The target is a YlbF family regulator.

Target sequence: MDQLHQLSGELQRNHTMLASATNFIQAQTMRKRVDELTAEQSRLMDELVELYPDAEARDRYRALSSRIEELQKQIKTSQDIQELRELEGKIESTVGEWVHHFQSMVAALMGAPPPQNA

Starting binder sequence: SSSSKRFRLLLKVAILFVEIIENKDPDKVKSKIKELIEYGKDNDDLEDIVSFLRELLEEDGDDPDKIAERLREFLRRKLF

The predicted pose of the binder on its target:
Amino acid sequence: MDQLHQLSGELQRNHTMLASATNFIQAQTMRKRVDELTAEQSRLMDELVELYPDAEARDRYRALSSRIEELQKQIKTSQDIQELRELEGKIESTVGEWVHHFQSMVAALMGAPPPQNA
Amino acid sequence: SSSSKRFRLLLKVAILFVEIIENKDPDKVKSKIKELIEYGKDNDDLEDIVSFLRELLEEDGDDPDKIAERLREFLRRKLF
């Protein structure tokens, strides 16, 4: 649990930092760092998801991942402070769903009860 | 970044667990465990995981069923 919450927090902080970057050099440096940190983790998570037997669960994971990528793209191109605030809320919610769904898939693979989140 | 490598190592251990369930080849399992030990060695934040993997290799190296059982219990403590 703590490791998966740490991932969620790290992704949210990185996206928030990108949205708040005030100069081009800072934004480029932060983007490169975000890309490096997430690429290996995403590859490993995808590999584990591909081992999960239920196709509907795999499809939901992919849909949430794609939605996160779309939101990241919108944040990079937005110049409207109100739009950025709304996108931050959507990213937080979507990342939360993505983490919860991933945790449930991993718990099932381990023969463990799903995370409590009713 | 050290916390990030810890998560990546735990994901690799989870993948190993699933691979053992699907294919119980002891030589392949031992080779994978050695790879994970190499990945995590010389890092204080990963030492609990590395020490566990070394124990598996030393105590249960030819018994994939027991390795899988111990991996499952370890992952439940570390991921949840």

All structures here are computed, and the effects on binding are estimates from those models that no experiment has tested.

The first design changes R to P at position 6 and R to K at position 8, and predicted affinity stays about level. Both sit in the binder's first helix. Proline gives up R6's contact with target Q3, while lysine keeps R8's packing against target E40 and L44, adds Q41 and forms a salt bridge with E40. A loss and a gain may be cancelling. The starting sequence remains the working design.

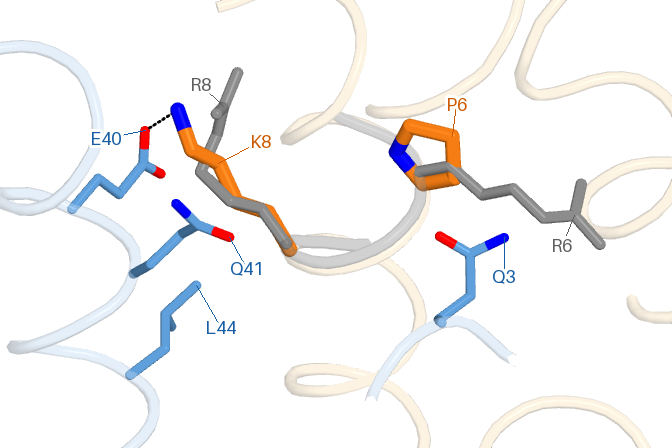
R to K at 8 and R to P at 6 near target Q3, E40, Q41 and L44, with old side chains gray, new ones orange and target residues blue. In every panel, a dashed line is a polar contact in that particular model; some don't hold up in repeat predictions, and the text doesn't count them.

Replacing L with V at position 10 and I with L at position 15 leaves the binder about as likely to bind, by the model. The shorter V10 loses steady contact with target Q3, and L15 lies against target E47 and L48 just as isoleucine did. The Q3 contact therefore looks dispensable. Neither replacement is kept.

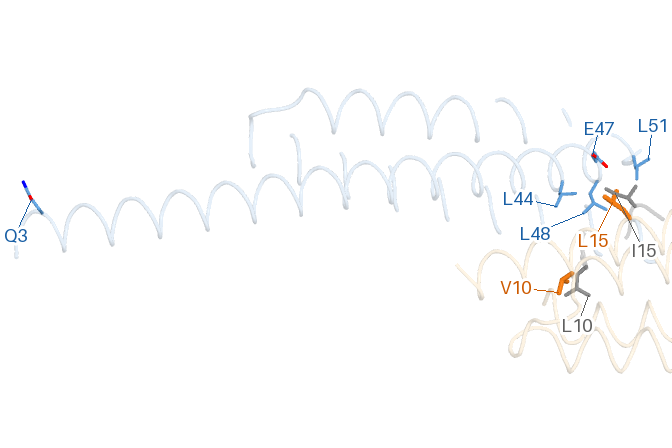
I to L at 15 and L to V at 10, with target Q3, L44, E47, L48 and L51.

With R to Y at position 8, predicted affinity falls sharply. Arginine lay along target E40 and L44, but with tyrosine the model finds no reliable placement for the binder, so there are no new contacts to read. Perhaps a broad, rigid ring cannot fit where the flexible arginine and lysine chains do. Arginine stays.

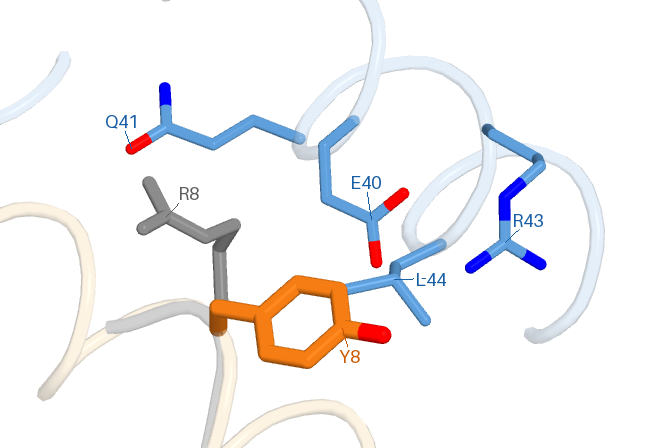
R to Y at 8, laid onto the earlier pose, beside target E40, Q41, R43 and L44.

The next design combines F to W at position 7 with L to I at position 79, and it is less likely to bind, by the model. Tryptophan keeps F7's contacts with target Q3, L4 and L7 but loses Q41. In the binder's fourth helix, L79 only grazed the target, whereas I79 rests on target L4. Either the larger ring or the branched isoleucine could be responsible, and both are dropped.

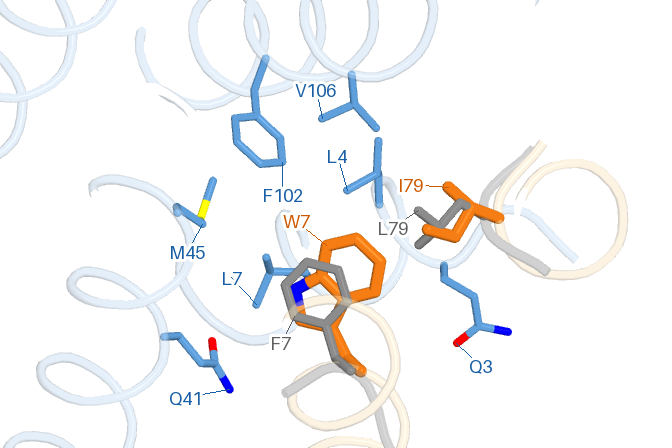
F to W at 7 and L to I at 79, with target Q3, L4, L7, Q41 and V106.

E to P at position 19, together with F to D at position 80, brings a large fall in predicted affinity. No dependable complex emerges. E19 sat near the like charge of target E47, and the terminal F80 covered target Q103, V106 and A107. Proline may distort the first helix, and aspartate would put a charge on a mostly nonpolar patch. The working design is unchanged.

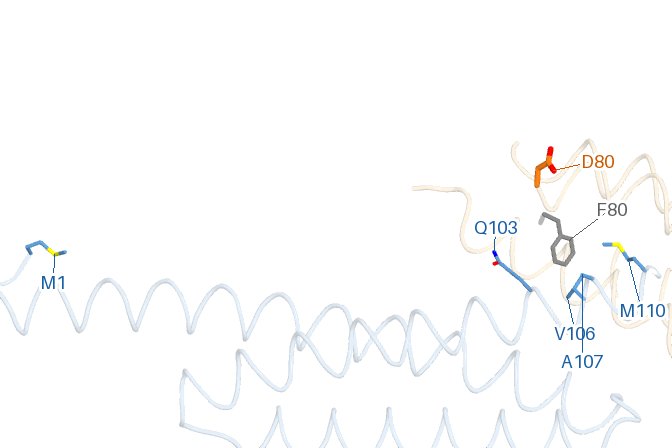
F to D at 80, with target Q103, V106, A107 and M110.

Predicted affinity hardly moves with R to W at position 6 and F to M at position 17. Each new side chain keeps its predecessor's partner, W6 against target Q3 and M17 against target M110. That suggests M110 can be covered without an aromatic ring at 17. The pair is set aside.

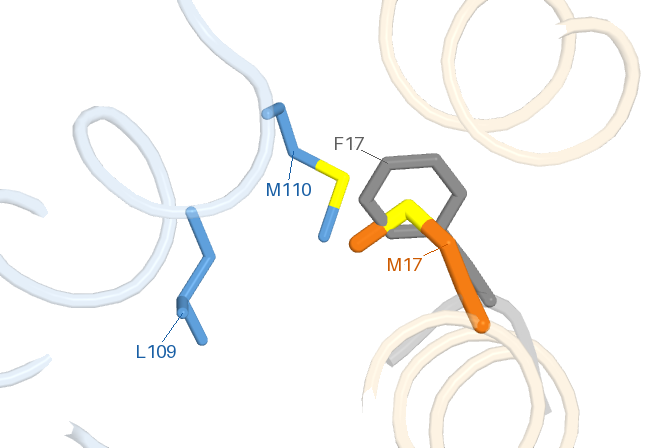
F to M at 17, beside target L109 and M110.

A design with L to V at position 11 and A to I at position 14 is no more or less likely to bind, by the model. L11 reached target L44, M45 and F102, while valine touches L44 and L48. One helical turn along, I14 keeps alanine's contact with target L48 and extends to V106. The larger residue may make up for the smaller on this hydrophobic surface, but neither is carried forward.

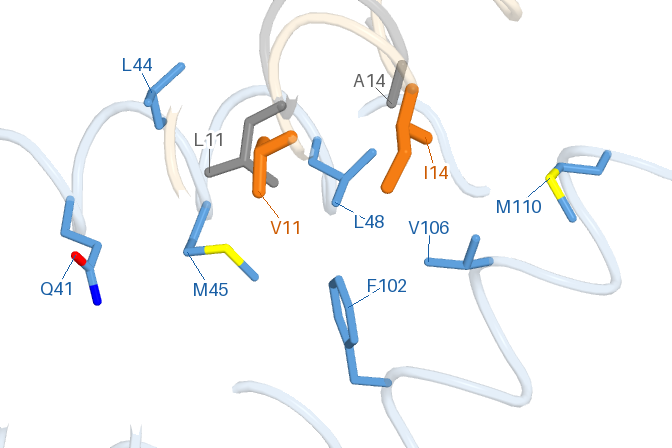
L to V at 11 and A to I at 14, among target L44, M45, L48, F102 and V106.

When S to L at position 3 accompanies L to I at position 79, predicted affinity falls. Serine's hydrogen bond to target Q6 disappears, and leucine only brushes the polar residues there. I79 again meets target L4, now with a backbone hydrogen bond to M1. Both designs containing I79 have lost ground, which makes it a suspect, though it has not been tried alone. Both replacements are discarded.

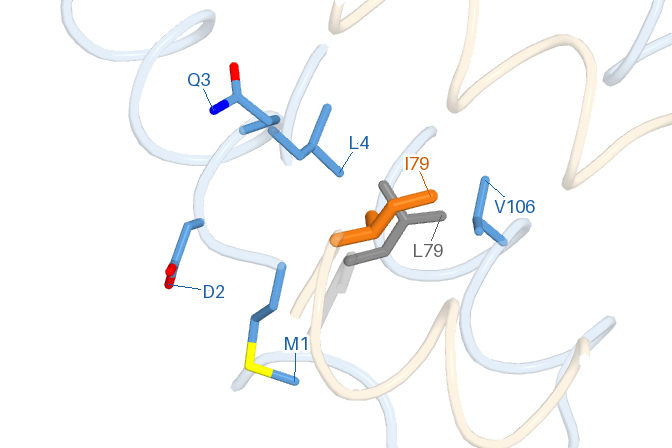
L to I at 79, with target M1, D2, Q3, L4 and V106.

E to K at position 19 makes the binder much more likely to bind, by the model. Glutamate held a negative charge close to target E47. Lysine forms a salt bridge with that residue and also lies against target L51. Since this is the only replacement, the gain belongs to it, probably because repulsion becomes attraction while the lysine's hydrocarbon stem adds packing. This becomes the working design.

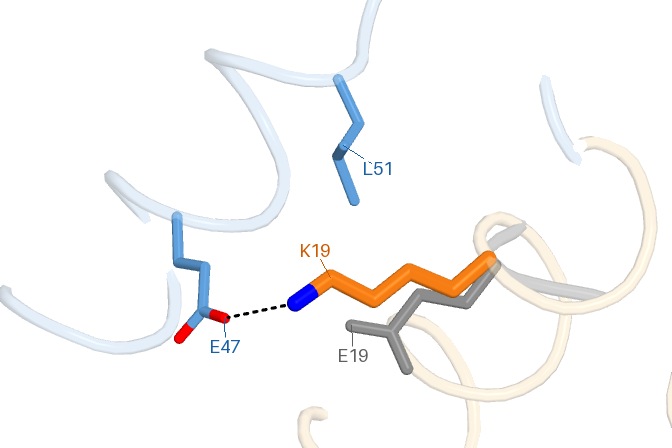
E to K at 19, beside target E47 and L51.

Predicted affinity drops steeply on changing I to V at position 15 and F to M at position 80. Valine still touches target E47 and L48, though with one carbon fewer than isoleucine or leucine. In the working design F80 lies on target L4, V106 and A107; methionine keeps A107 but trades the others for M1, M110 and A112. Thinner packing at 15 or the loss of V106 could matter, although the contacts do not clearly explain so large a fall. Neither is retained.

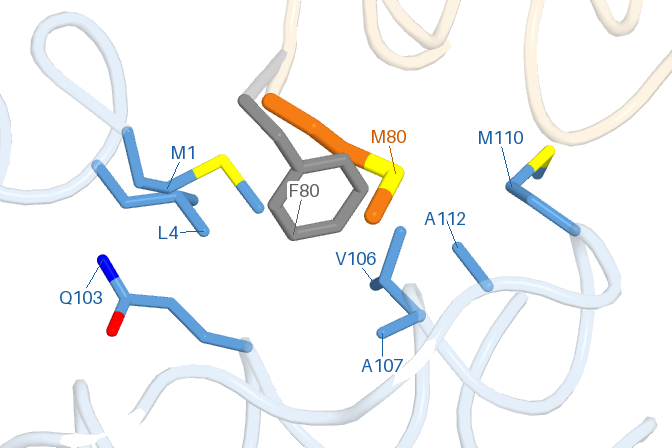
F to M at 80, with target M1, L4, V106, A107, M110 and A112.

F to N at position 7 with L to F at position 11 leaves the binder far less likely to bind, by the model. F7 was seated against target L7 and Q41, whereas the small, polar asparagine makes only glancing contact with Q41. F11 keeps leucine's partners, target L44, M45 and F102. Lost hydrophobic cover at 7 and crowding at 11 are both plausible causes, and the working design stands.

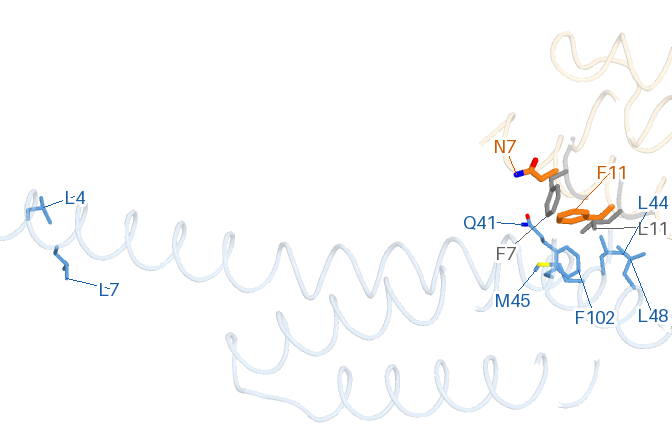
L to F at 11 and F to N at 7, with target L7, Q41, L44, M45 and F102.

Another design takes L to I at position 10 and L to Y at position 11, and predicted affinity falls a long way. The model cannot settle on a bound arrangement. L10 touched only target Q3, and valine was tolerated there, so suspicion rests more on tyrosine. It would bring a ring and a hydroxyl into the nonpolar site formed by target L44, M45 and F102. Both leucines stay.

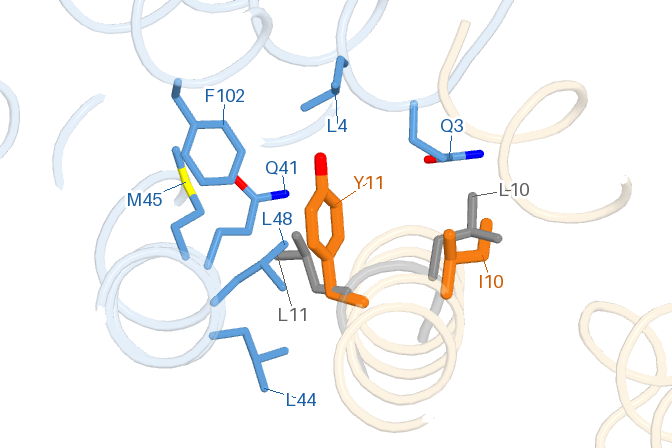
L to Y at 11 and L to I at 10, with target Q3, L44, M45 and F102.

K to V at position 12 lowers predicted affinity. Valine keeps lysine's contact with target L44 and removes a positive charge near target R43, so the contacts alone do not account for the result. Lysine may be useful because the acidic target E40 is also nearby, or because it suits a helix better than valine. K12 is retained.

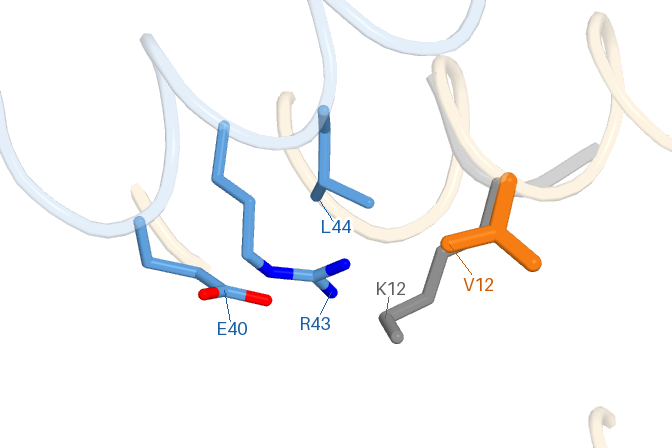
K to V at 12, near target E40, R43 and L44.

With K to E at position 12 and L to N at position 79, the binder is much less likely to bind, by the model. Glutamate still contacts target L44 but gains no salt bridge with R43. Asparagine loses the hold L79 has on target L4 in the working design and merely skims D2, while binder R76 loses target M110 and A112. The fourth helix may be loosening, although the charge reversal could also contribute. Neither replacement survives.

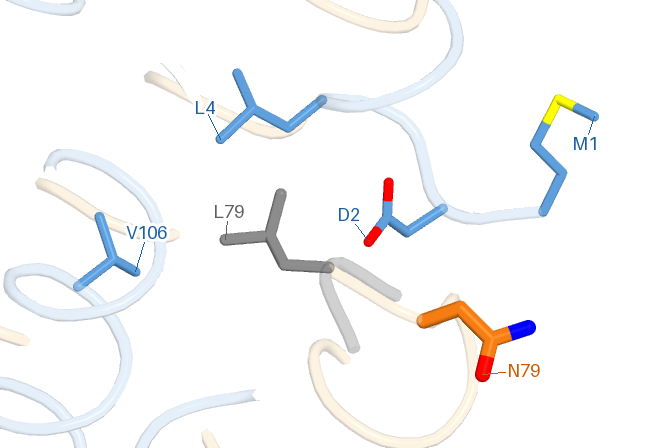
L to N at 79, with target M1, D2, L4 and V106.

Changing F to L at position 7 leaves predicted affinity essentially unchanged. The new leucine loses the ring's packing on target L7 and only just reaches Q41. Those contacts appear not to be essential, at least while the side chain stays hydrophobic. The working design keeps phenylalanine.

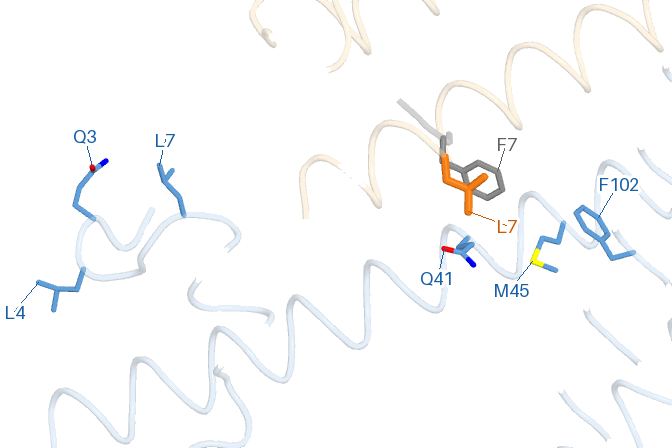
F to L at 7, with target L4, L7, Q41 and M45.

Predicted affinity falls with R to T at position 8 and L to F at position 75. Threonine touches target E40 and hydrogen bonds to Q41, but it no longer reaches L44 as arginine did. In the fourth helix, F75 contacts target M110 like the leucine before it, while neighboring binder R76 loses M110 and A112. Either loss of packing might explain the decline, and the pair is not adopted.

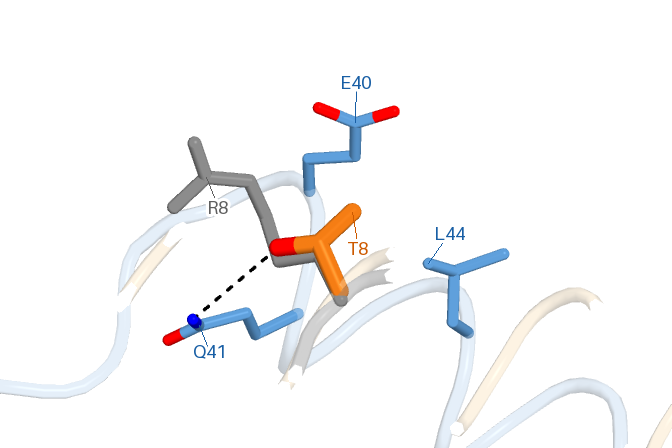
R to T at 8, with the old binder laid onto the new pose, beside target E40, Q41 and L44.

F to Y at position 17 and F to V at position 80 give a design that is more likely to bind, by the model. Tyrosine stays on target M110. Valine gives up target L4 and a backbone hydrogen bond to M1, but keeps V106 and A107 and adds M110, while binder L79 now rests on V106. The binder's tail may fit this hydrophobic patch more snugly, though the two replacements cannot be credited separately. Both enter the working design.

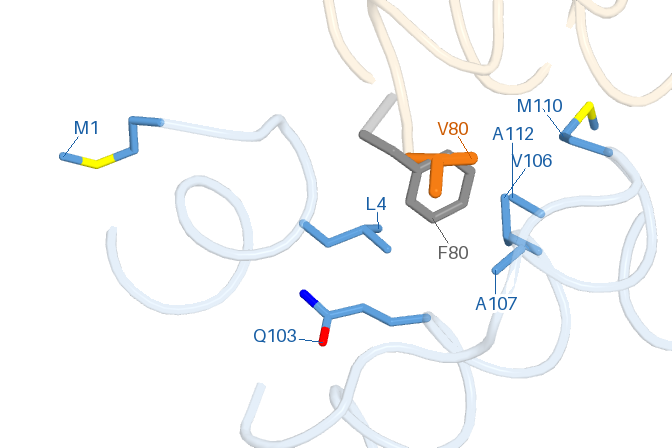
F to V at 80, with target M1, L4, V106, A107 and M110.

On changing K to E at position 5 and R to I at position 8, predicted affinity rises. K5 had no lasting partner, whereas glutamate forms a salt bridge with target R33. Isoleucine keeps arginine's contacts with target E40, Q41 and L44 and adds L37, which binder S4 now touches too. The charge pair and the extra nonpolar packing may both help, and both replacements are kept.

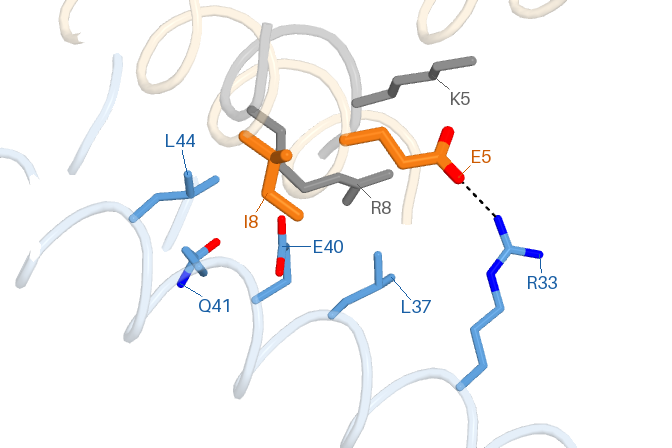
R to I at 8 and K to E at 5, with target R33, L37, E40, Q41 and L44.

This is the best design overall. It carries E5, I8, Y17, K19 and V80, has a confidently modeled interface, and its predicted affinity is far above that of the start.

Final binder sequence: SSSSERFILLLKVAILYVKIIENKDPDKVKSKIKELIEYGKDNDDLEDIVSFLRELLEEDGDDPDKIAERLREFLRRKLV

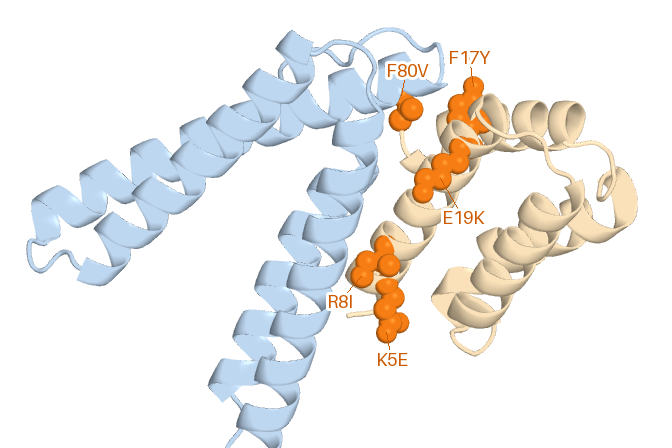
The whole final complex, with the target pale blue, the binder pale orange and the side chains that differ from the start as orange spheres.

For this target, the predictions favor a hydrophobic helical face with complementary charges along its edge. Binder positions 7, 8, 11, 14, 15 and 18 carry that face, covering target L7, L37, L44, M45, L48, L51, F102 and L109. Phenylalanine or leucine suits 7, and leucine or isoleucine suits 15. Position 8 accepts side chains that reach target L44 without a ring, and 11 fares best when aliphatic. A second patch, target V106, A107 and M110, is served by nonpolar or aromatic residues at 17 and by leucines at 75 and 79, with valine at 80.

The clearest predicted gain comes from lysine at binder position 19, opposite target E47. Glutamate at 5, facing target R33, has support only in combination. Lysine is worth keeping at 12, where it pairs with target E40 in the final model despite the nearby R43. The predictions argue against an acid at 19, tyrosine at 8 and valine at 12. With less certainty, because these came in pairs, they also disfavor aromatic rings at 11, proline at 19, isoleucine at 79 and small polar or charged residues at 7, 79 and 80.